Scientist: The target is endolytic peptidoglycan transglycosylase RlpA, possibly just one domain: MSGGVASWYGREFEGRRTASGERFDPDEYTAAHRTLPFGSKVRVSRNGHSVVVRINDRGPFHGGRVIDLSQAAAEDLGIRSAGSGRVELAVLGDD

The starting minibinder is: ELSEDQKLILKGFEAFLKENPEIKPEDVKLAFLGGSNKPALFDKNGNDVSAEILHKFAEYLVEFLAKQ

This is the structural model for those sequences.
């Protein structure tokens, strides 16, 4: 497990291609990560709540952030209203 | 008016274009949607660039920023 600051991106990116080639849907539980393989499942936890996101993009490209969440994921974790927030990440195995 | 992060991302974009001369600079634009530090690439018509170009840039930028 690791931790860091998460941010998010919203509907201004809706329909835009992600680095994986799929289009961004702010209502899907997806995220950008600098190095995790596309398709990786990651449990993101904050303040006793968690969501599982699928990595489909690269980033964040600015300092101090470890993951950029979709709008839906950020909303579930209370990060949308805060703008950013500290999270714990756990990469999940499908098997 | 650009943030320090945005300036560094643009520096990476310029370096990317130098390393990929088959991509004409007039055919690709970078913008920061909503004033964010998340770069978006557009072709000269305002549409998304190809998935190939976007993927190459994203991977390049990760490495470029890791060396800064």
């Amino acid at each position: 497990m690791s931790g860091g600051v998460a941010s998010w991106y919203g509907r201004e990116f809706e329909g835009r291609r992600t680095a994986s080639g799929e289009r961004f849907d702010p209502d899907e539980y997806t995220a950008a990560h600098r190095t995790l393989p596309f398709g990786s499942k990651v449990r993101v936890s904050r303040n006793g709540h968690s969501v599982v996101v699928r990595i489909n993009d690269r980033g964040p490209f600015h300092g101090g952030r470890v993951i950029d969440l979709s709008q839906a994921a950020a909303e579930d974790l209370g990060i949308r209203s805060a703008g950013s927030g500290r999270v714990e990440l756990a990469v999940l195995g499908d098997d | 008016e650009l943030s320090e992060d945005q300036k560094l991302i643009l520096k990476g974009f310029e370096a990317f274009l130098k390393e990929n001369p088959e991509i004409k600079p007039e055919d690709v634009k970078l913008a920061f949607l909503g004033g964010s530090n998340k770069p978006a690439l557009f072709d000269k018509n305002g549409n998304d660039v190809s998935a190939e170009i976007l993927h190459k840039f994203a991977e390049y930028l990760v490495e470029f920023l890791a060396k800064q």

All structures and binding effects here are computed predictions, not measurements.

Does a candidate with binder substitutions Ala40 to Ile and Ala58 to Lys bind less or more avidly than the start?

Colleague: Far less avidly, by prediction. Ala40, in the binder's second strand, grazes target Phe13 and Arg16, while Ala58, in its second helix, rests against target Arg58. Both side chains grow, so crowding is possible, but no reliable pose emerges to show which matters.

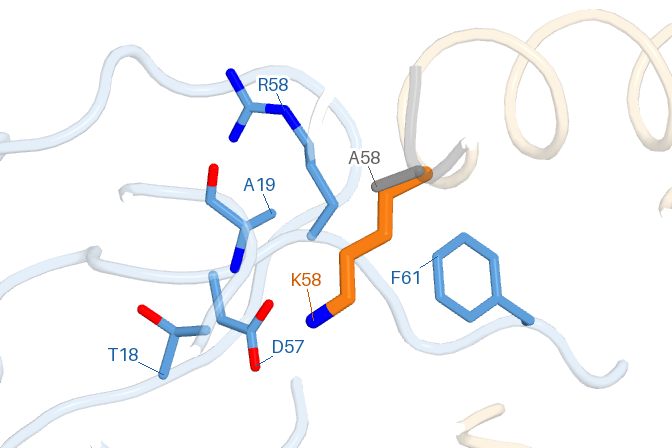
Ala58 to Lys, overlaid on the earlier pose near target Asp57, Arg58 and Phe61, with the old side chain gray, the new orange and the target blue. In every panel, a dashed line is a polar contact in that particular model; a bond that most other predictions lack is treated as absent in the text.

Scientist: Should I worry that Asp5 to Gln with Lys38 to Gln might wreck binding?

Colleague: Yes, binding is predicted to worsen sharply. Asp5, in the first helix, touches target His62. The loop residue Lys38 lies against target Tyr9 and Phe13 and forms a salt bridge with target Asp57. Neutral glutamine cannot supply that charge, a plausible cost, though the new placement is uncertain.

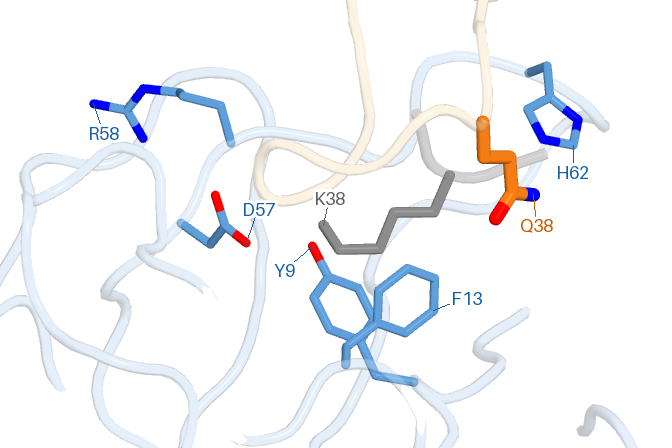
Lys38 to Gln, with target Tyr9, Phe13 and Asp57.

Scientist: Say we engineer in Asp5 to Leu and Ala58 to Met. Gain, loss or no real change?

Colleague: A predicted loss. Both put larger, greasy side chains beside polar partners, target His62 and Arg58. That may be a poor match, but the model finds no dependable arrangement.

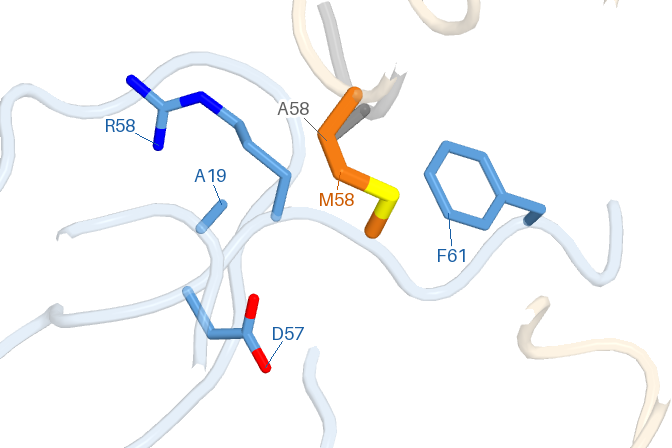
Ala58 to Met, with target Asp57, Arg58 and Phe61.

Scientist: Imagine the running best with only Ser36 to Pro and Ala58 to Leu. How does affinity compare?

Colleague: Much lower predicted affinity. Ser36 only brushes target Phe13, but proline could restrict its loop, and leucine brings branched bulk beside target Arg58. With the pose unresolved, either could be responsible.

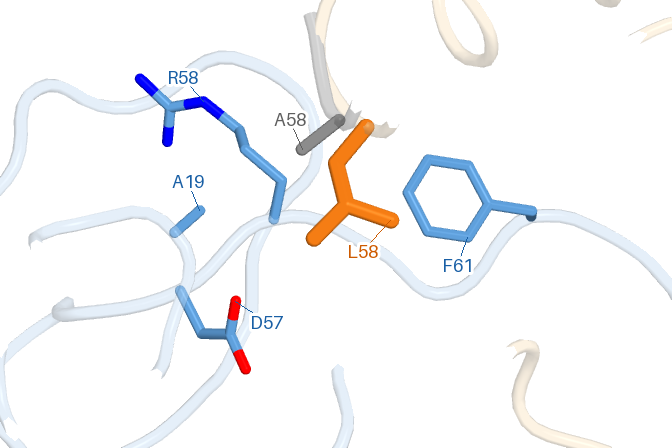
Ala58 to Leu, with target Asp57, Arg58 and Phe61.

Scientist: Does a candidate with Ile9 to Glu and Lys38 to Leu hold on more tightly?

Colleague: Seemingly not; its modeled grip loosens greatly, leaving no clear pose. Ile9, in the first helix, lies against target Phe61, whose ring offers little to a carboxylate. Leucine at 38 could cover aromatic rings but cannot pair with target Asp57.

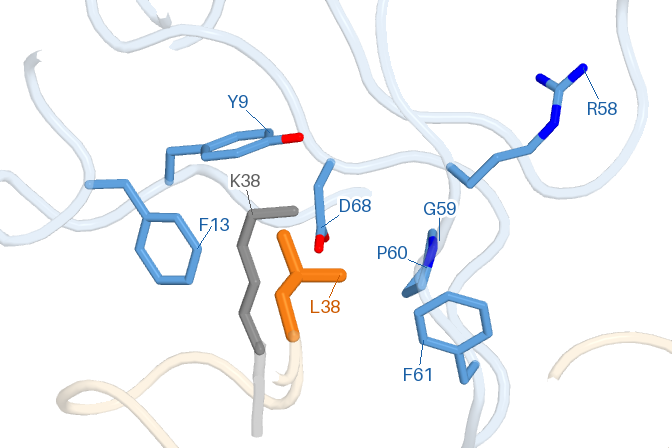
Lys38 to Leu, with target Tyr9, Phe13 and Asp68.

Scientist: Would Leu33 to Ile with Glu59 to Tyr bind less or more avidly?

Colleague: Much less avidly, the prediction says, with no trustworthy placement. The loop residue Leu33 meets the target's helical Glu12 and Phe13, and isoleucine shifts its branch toward the backbone. Tyrosine gives up the salt bridge from second-helix Glu59 to target Arg58.

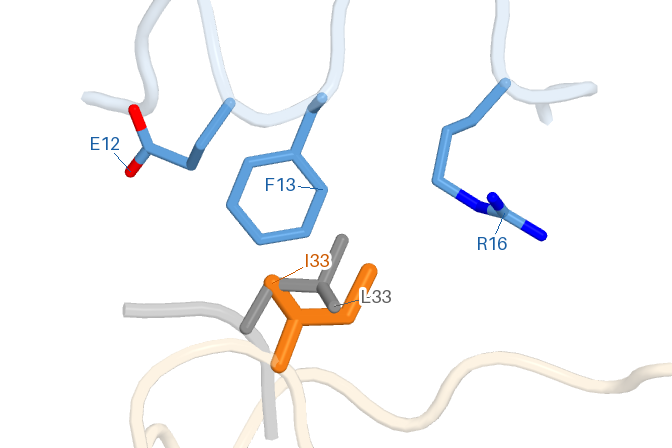
Leu33 to Ile, with target Glu12, Phe13 and Arg16.

Scientist: I'm worried about Ile9 to Leu with Leu33 to Ile. Should I be?

Colleague: Yes, binding is predicted to worsen. Leu9 still touches target Phe61, and Ile33 keeps target Glu12 and Phe13 while adding Arg16. Binder Asp48 stops packing against that arginine, but these small shifts don't clearly explain the decline.

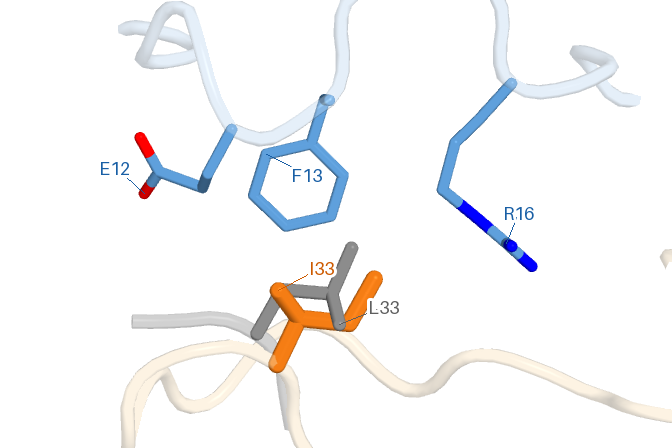
Leu33 to Ile, beside target Glu12, Phe13 and Arg16.

Scientist: Say we introduce Ala58 to Lys and Val62 to Ile. Gain, loss or neither?

Colleague: A predicted gain, and this becomes the running best. Lys58 keeps alanine's contact with target Arg58, reaches target Phe61 and forms a salt bridge with target Asp57. Lysine's hydrocarbon stem and charged tip seem suited to this mixed surface. Ile62, also in the second helix, retains valine's partners, target Arg34, Arg58 and Phe61.

Elsewhere, binder Lys38 switches from target Asp57 to Asp68, Leu33 reaches target Arg16, and Val49 gains a backbone hydrogen bond to target Arg17. Neither substitution earns sole credit, but since Lys58 can be accommodated, Ile40 looks more suspect in the first candidate.

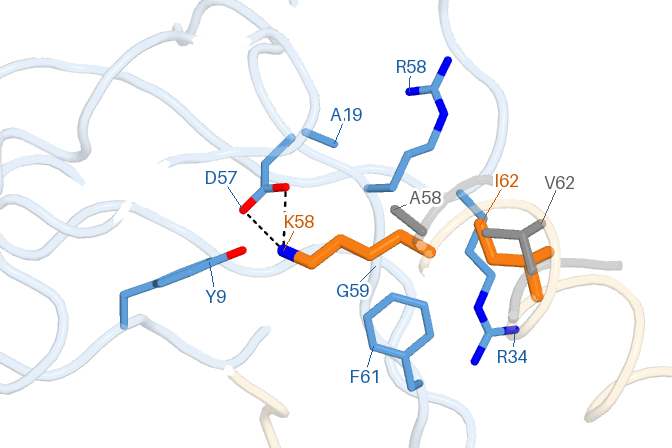
Val62 to Ile and Ala58 to Lys, with target Arg34, Asp57, Arg58 and Phe61.

Scientist: Imagine that design with Leu33 to Ile and Ile62 back to Val. How does affinity compare?

Colleague: It is predicted to be far lower, with no settled pose. Valine trims a carbon from the contact with target Arg34, Arg58 and Phe61, while isoleucine reshapes the one with target Glu12, Phe13 and Arg16. Ile33 recurs in weaker candidates, though never alone.

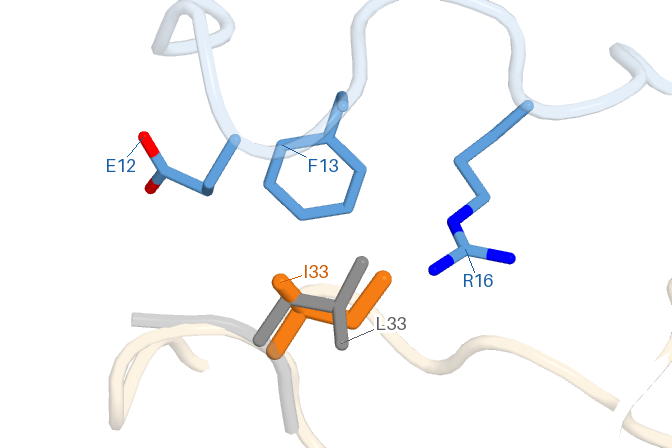
Leu33 to Ile, near target Glu12, Phe13 and Arg16.

Scientist: Do Leu61 to Arg and Ile62 to Phe tighten the hold?

Colleague: Apparently not; the predicted hold is far looser and the placement unclear. Both second-helix residues lie against target Phe61. Arginine brings positive charge near an arginine-rich surface, and phenylalanine may be too bulky.

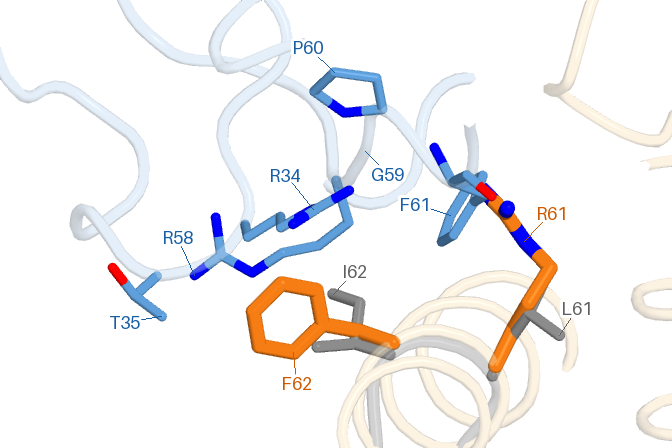
Ile62 to Phe and Leu61 to Arg, overlaid on the earlier pose near target Arg34, Arg58 and Phe61.

Scientist: Is a candidate with Pro39 to Ala and Lys58 to Leu less or more avid?

Colleague: Far less avid in the model, which cannot place it reliably. Pro39, in the second strand, touches target Phe61, and alanine offers less surface. Leucine cannot replace Lys58's salt bridge to target Asp57.

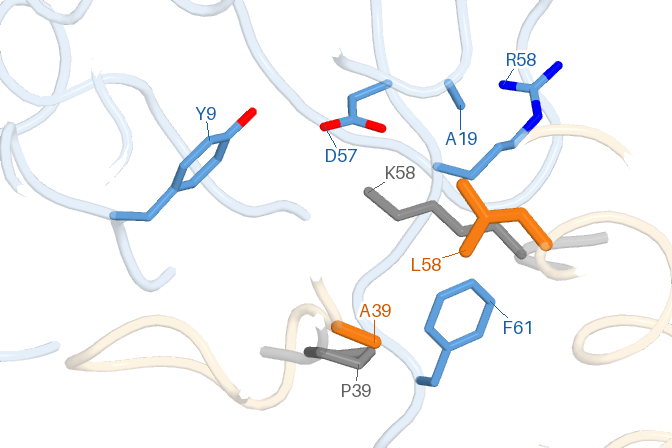
Lys58 to Leu and Pro39 to Ala, with target Asp57, Arg58 and Phe61.

Scientist: Should Leu10 to Lys with Ala51 to Val worry me?

Colleague: No, the pair should enhance binding, by prediction, and both carry forward. Ala51, in the second helix, only skims target Arg17, Ala19 and Gly21. Valine settles against Gly21, where the lack of a side chain may leave room. First-helix position 10 makes no lasting target contact either way, so contacts don't reveal its contribution.

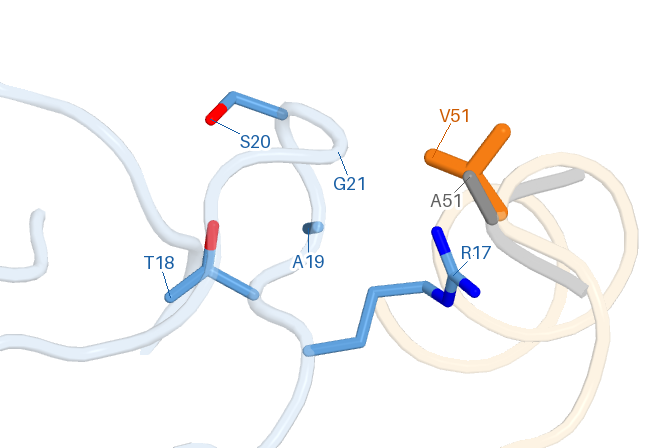
Ala51 to Val, with target Arg17, Ala19 and Gly21.

Scientist: Say we put in Leu33 to Pro and Lys38 to Pro. Gain, loss or neither?

Colleague: A large predicted loss, without a credible pose. Leu33 covers target Glu12, Phe13 and Arg16, while Lys38 spans target Tyr9 and Phe13 and pairs with Asp68. Prolines lack that reach and charge, and may distort the loop.

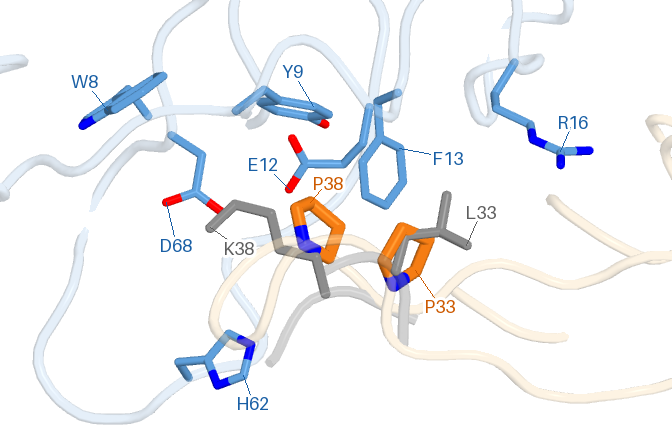
Lys38 to Pro and Leu33 to Pro, with target Tyr9, Phe13, Arg16 and Asp68.

Scientist: Imagine changing only Ser36 to Phe and Asn37 to Thr. What happens to affinity?

Colleague: Predicted affinity falls steeply. In the binder's loop, Ser36 grazes target Glu12 and Phe13, and Asn37 rests on target His62. A large ring and a branched neighbor might disturb the loop's shape, but no firm pose supports that.

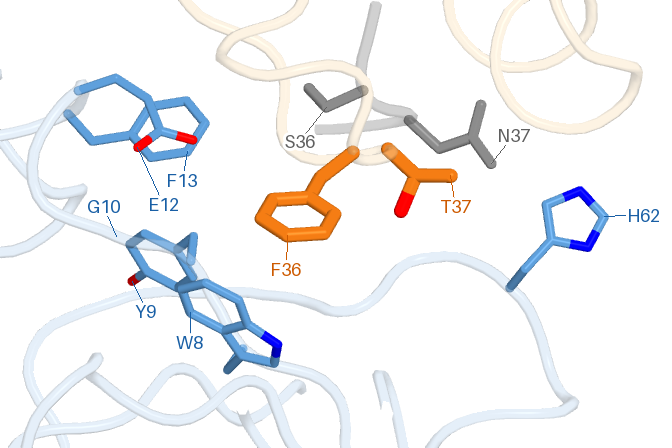
Ser36 to Phe and Asn37 to Thr, with target Glu12, Phe13 and His62.

Scientist: Does a candidate with Ile9 to Ser and Asn37 to Asp grip more tightly?

Colleague: Seemingly yes, in the model, making it the running best. Ser9 trades isoleucine's contact with target Phe61 for a hydrogen bond to target His62. Asp37 keeps touching His62 and adds a salt bridge to target Arg65. Binder Asp5 also gains a backbone hydrogen bond to His62.

Binder Lys38 loses its bridge to target Asp68, bonds to the backbone of target Trp8 and sits near the like-charged target Arg65. The new polar pairings may outweigh those costs.

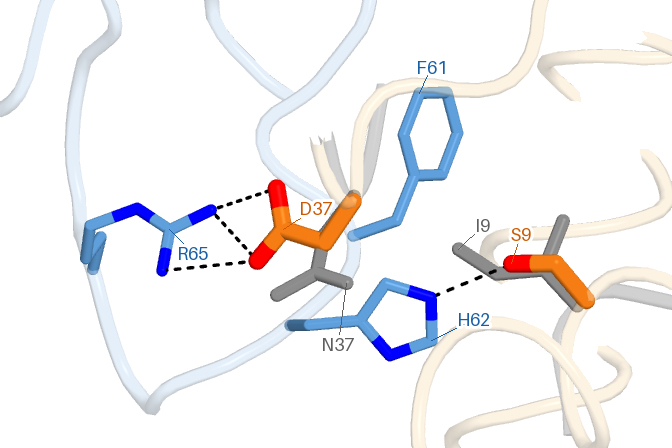
Asn37 to Asp and Ile9 to Ser, with target Phe61, His62 and Arg65.

Scientist: Would Pro39 to Phe with Glu63 to Ala bind less or more avidly?

Colleague: More avidly, by prediction, so both are kept. Phe39 meets target Phe61 as proline does, perhaps with a broader aromatic face. Position 63 has no persistent target contact, though alanine could stabilize its helix. Binder Lys38 shifts its hydrogen bond from target Trp8 to Ser7, and binder Leu54 leaves target Ala19. The credit can't be divided.

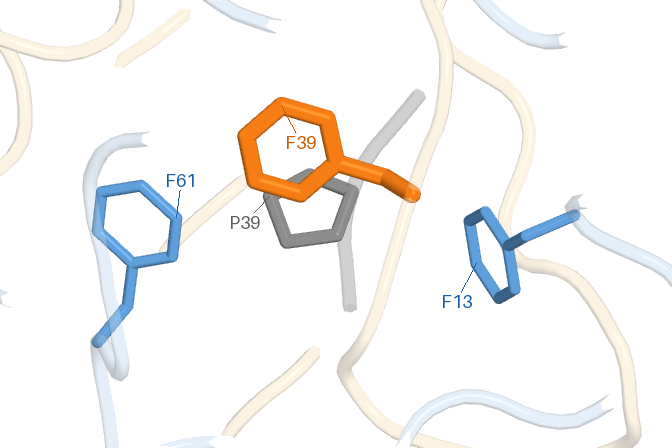
Pro39 to Phe, with target Phe13 and Phe61.

Scientist: Might Leu33 to Gly with Lys58 to Leu wreck binding?

Colleague: Yes, it is predicted to worsen badly, with no convincing pose. Glycine removes the side chain touching target Glu12, Phe13 and Arg16, and leucine again forfeits the charge paired with target Asp57.

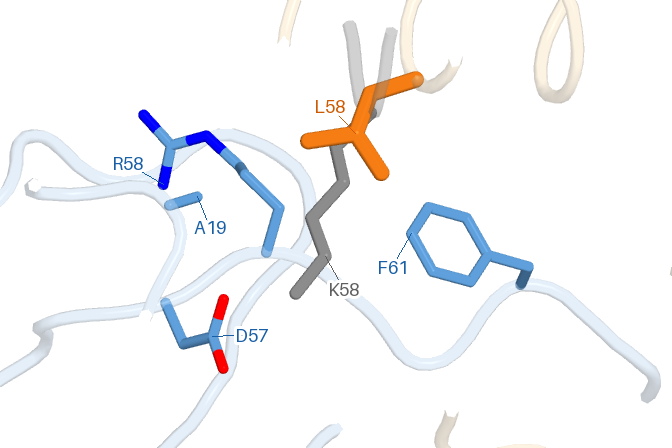
Lys58 to Leu, with target Asp57, Arg58 and Phe61.

Scientist: Say we make Ser9 to Val and Ala40 to Trp. Gain, loss or neither?

Colleague: A large computed loss. Valine drops Ser9's hydrogen bond to target His62. Trp40 presses on target Arg16, which alanine only grazes, while binder Phe42 loses Arg16 and Leu33 loses target Glu12, suggesting crowding. Binder Asp5 and Asp37 form new hydrogen bonds to His62, and Lys38 regains its bridge to target Asp68, apparently without compensating.

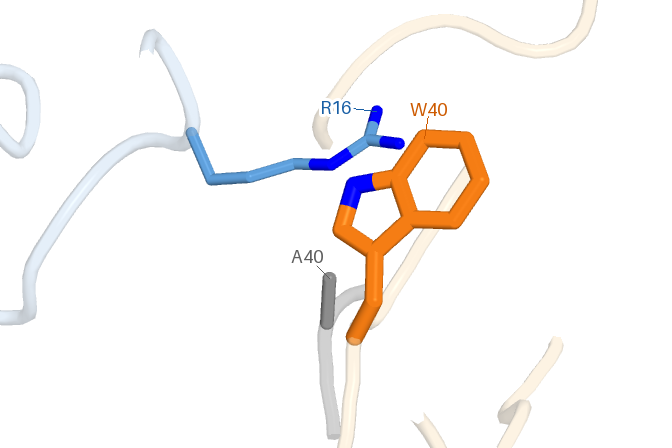
Ala40 to Trp, with target Arg16.

Scientist: Imagine the running best with Lys38 to Ala and Leu65 to Arg. How does affinity compare?

Colleague: Far lower predicted affinity, and an uncertain pose. Alanine cannot reproduce Lys38's hydrogen bond to target Ser7 or its reach across target Tyr9, Phe13 and Asp68. Arginine puts charge where second-helix Leu65 covers target Phe61 and His62.

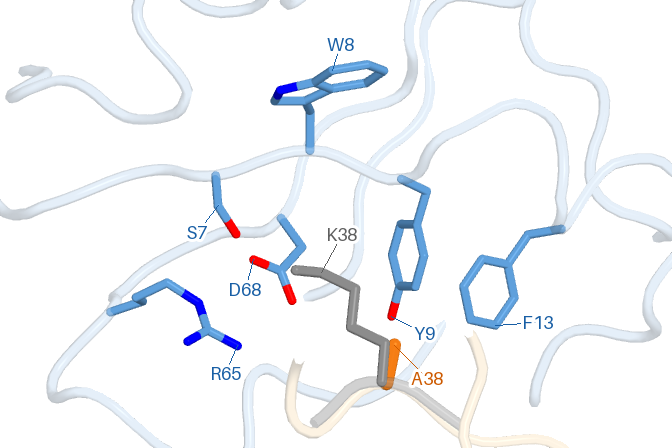
Lys38 to Ala, overlaid on the earlier pose near target Ser7, Tyr9, Phe13 and Asp68.

Scientist: Which design is best overall?

Colleague: The one carrying Ser9, Lys10, Asp37, Phe39, Val51, Lys58, Ile62 and Ala63. It is predicted to bind far better than the start, with a confidently modeled interface: ELSEDQKLSKKGFEAFLKENPEIKPEDVKLAFLGGSDKFALFDKNGNDVSVEILHKFKEYLIAFLAKQ

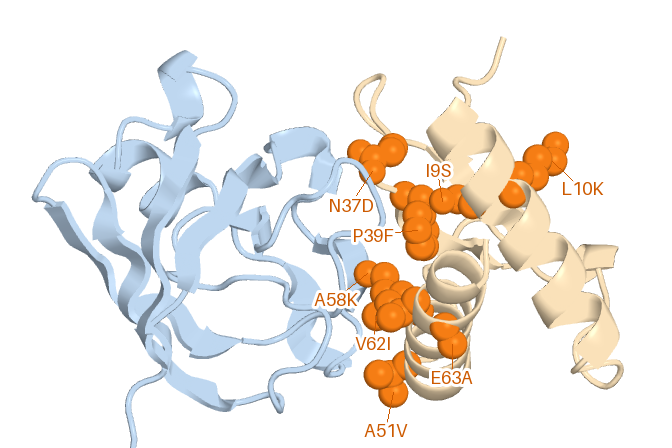
The final complex, with the target pale blue, the binder pale orange and side chains that differ from the start as orange spheres.

Scientist: What does this target want from a binder?

Colleague: The predictions favor hydrophobic cover for target Phe61, from binder Phe39, Leu61, Ile62 and Leu65, surrounded by matched charges. Binder Lys58 pairs with target Asp57, Glu59 with target Arg58, Asp37 with target Arg65, and Asp48, never varied, with target Arg16 and Arg23. They also favor small, polar Ser9 at target His62, compact Val51 at target Gly21, and keeping Leu33 and Lys38 against target Phe13.

They disfavor bulk at binder position 40, Leu or Met at 58, arginine at 61 or 65, and proline at 33, 36 or 38. Every substitution comes paired with another, so these single-position preferences remain inferences.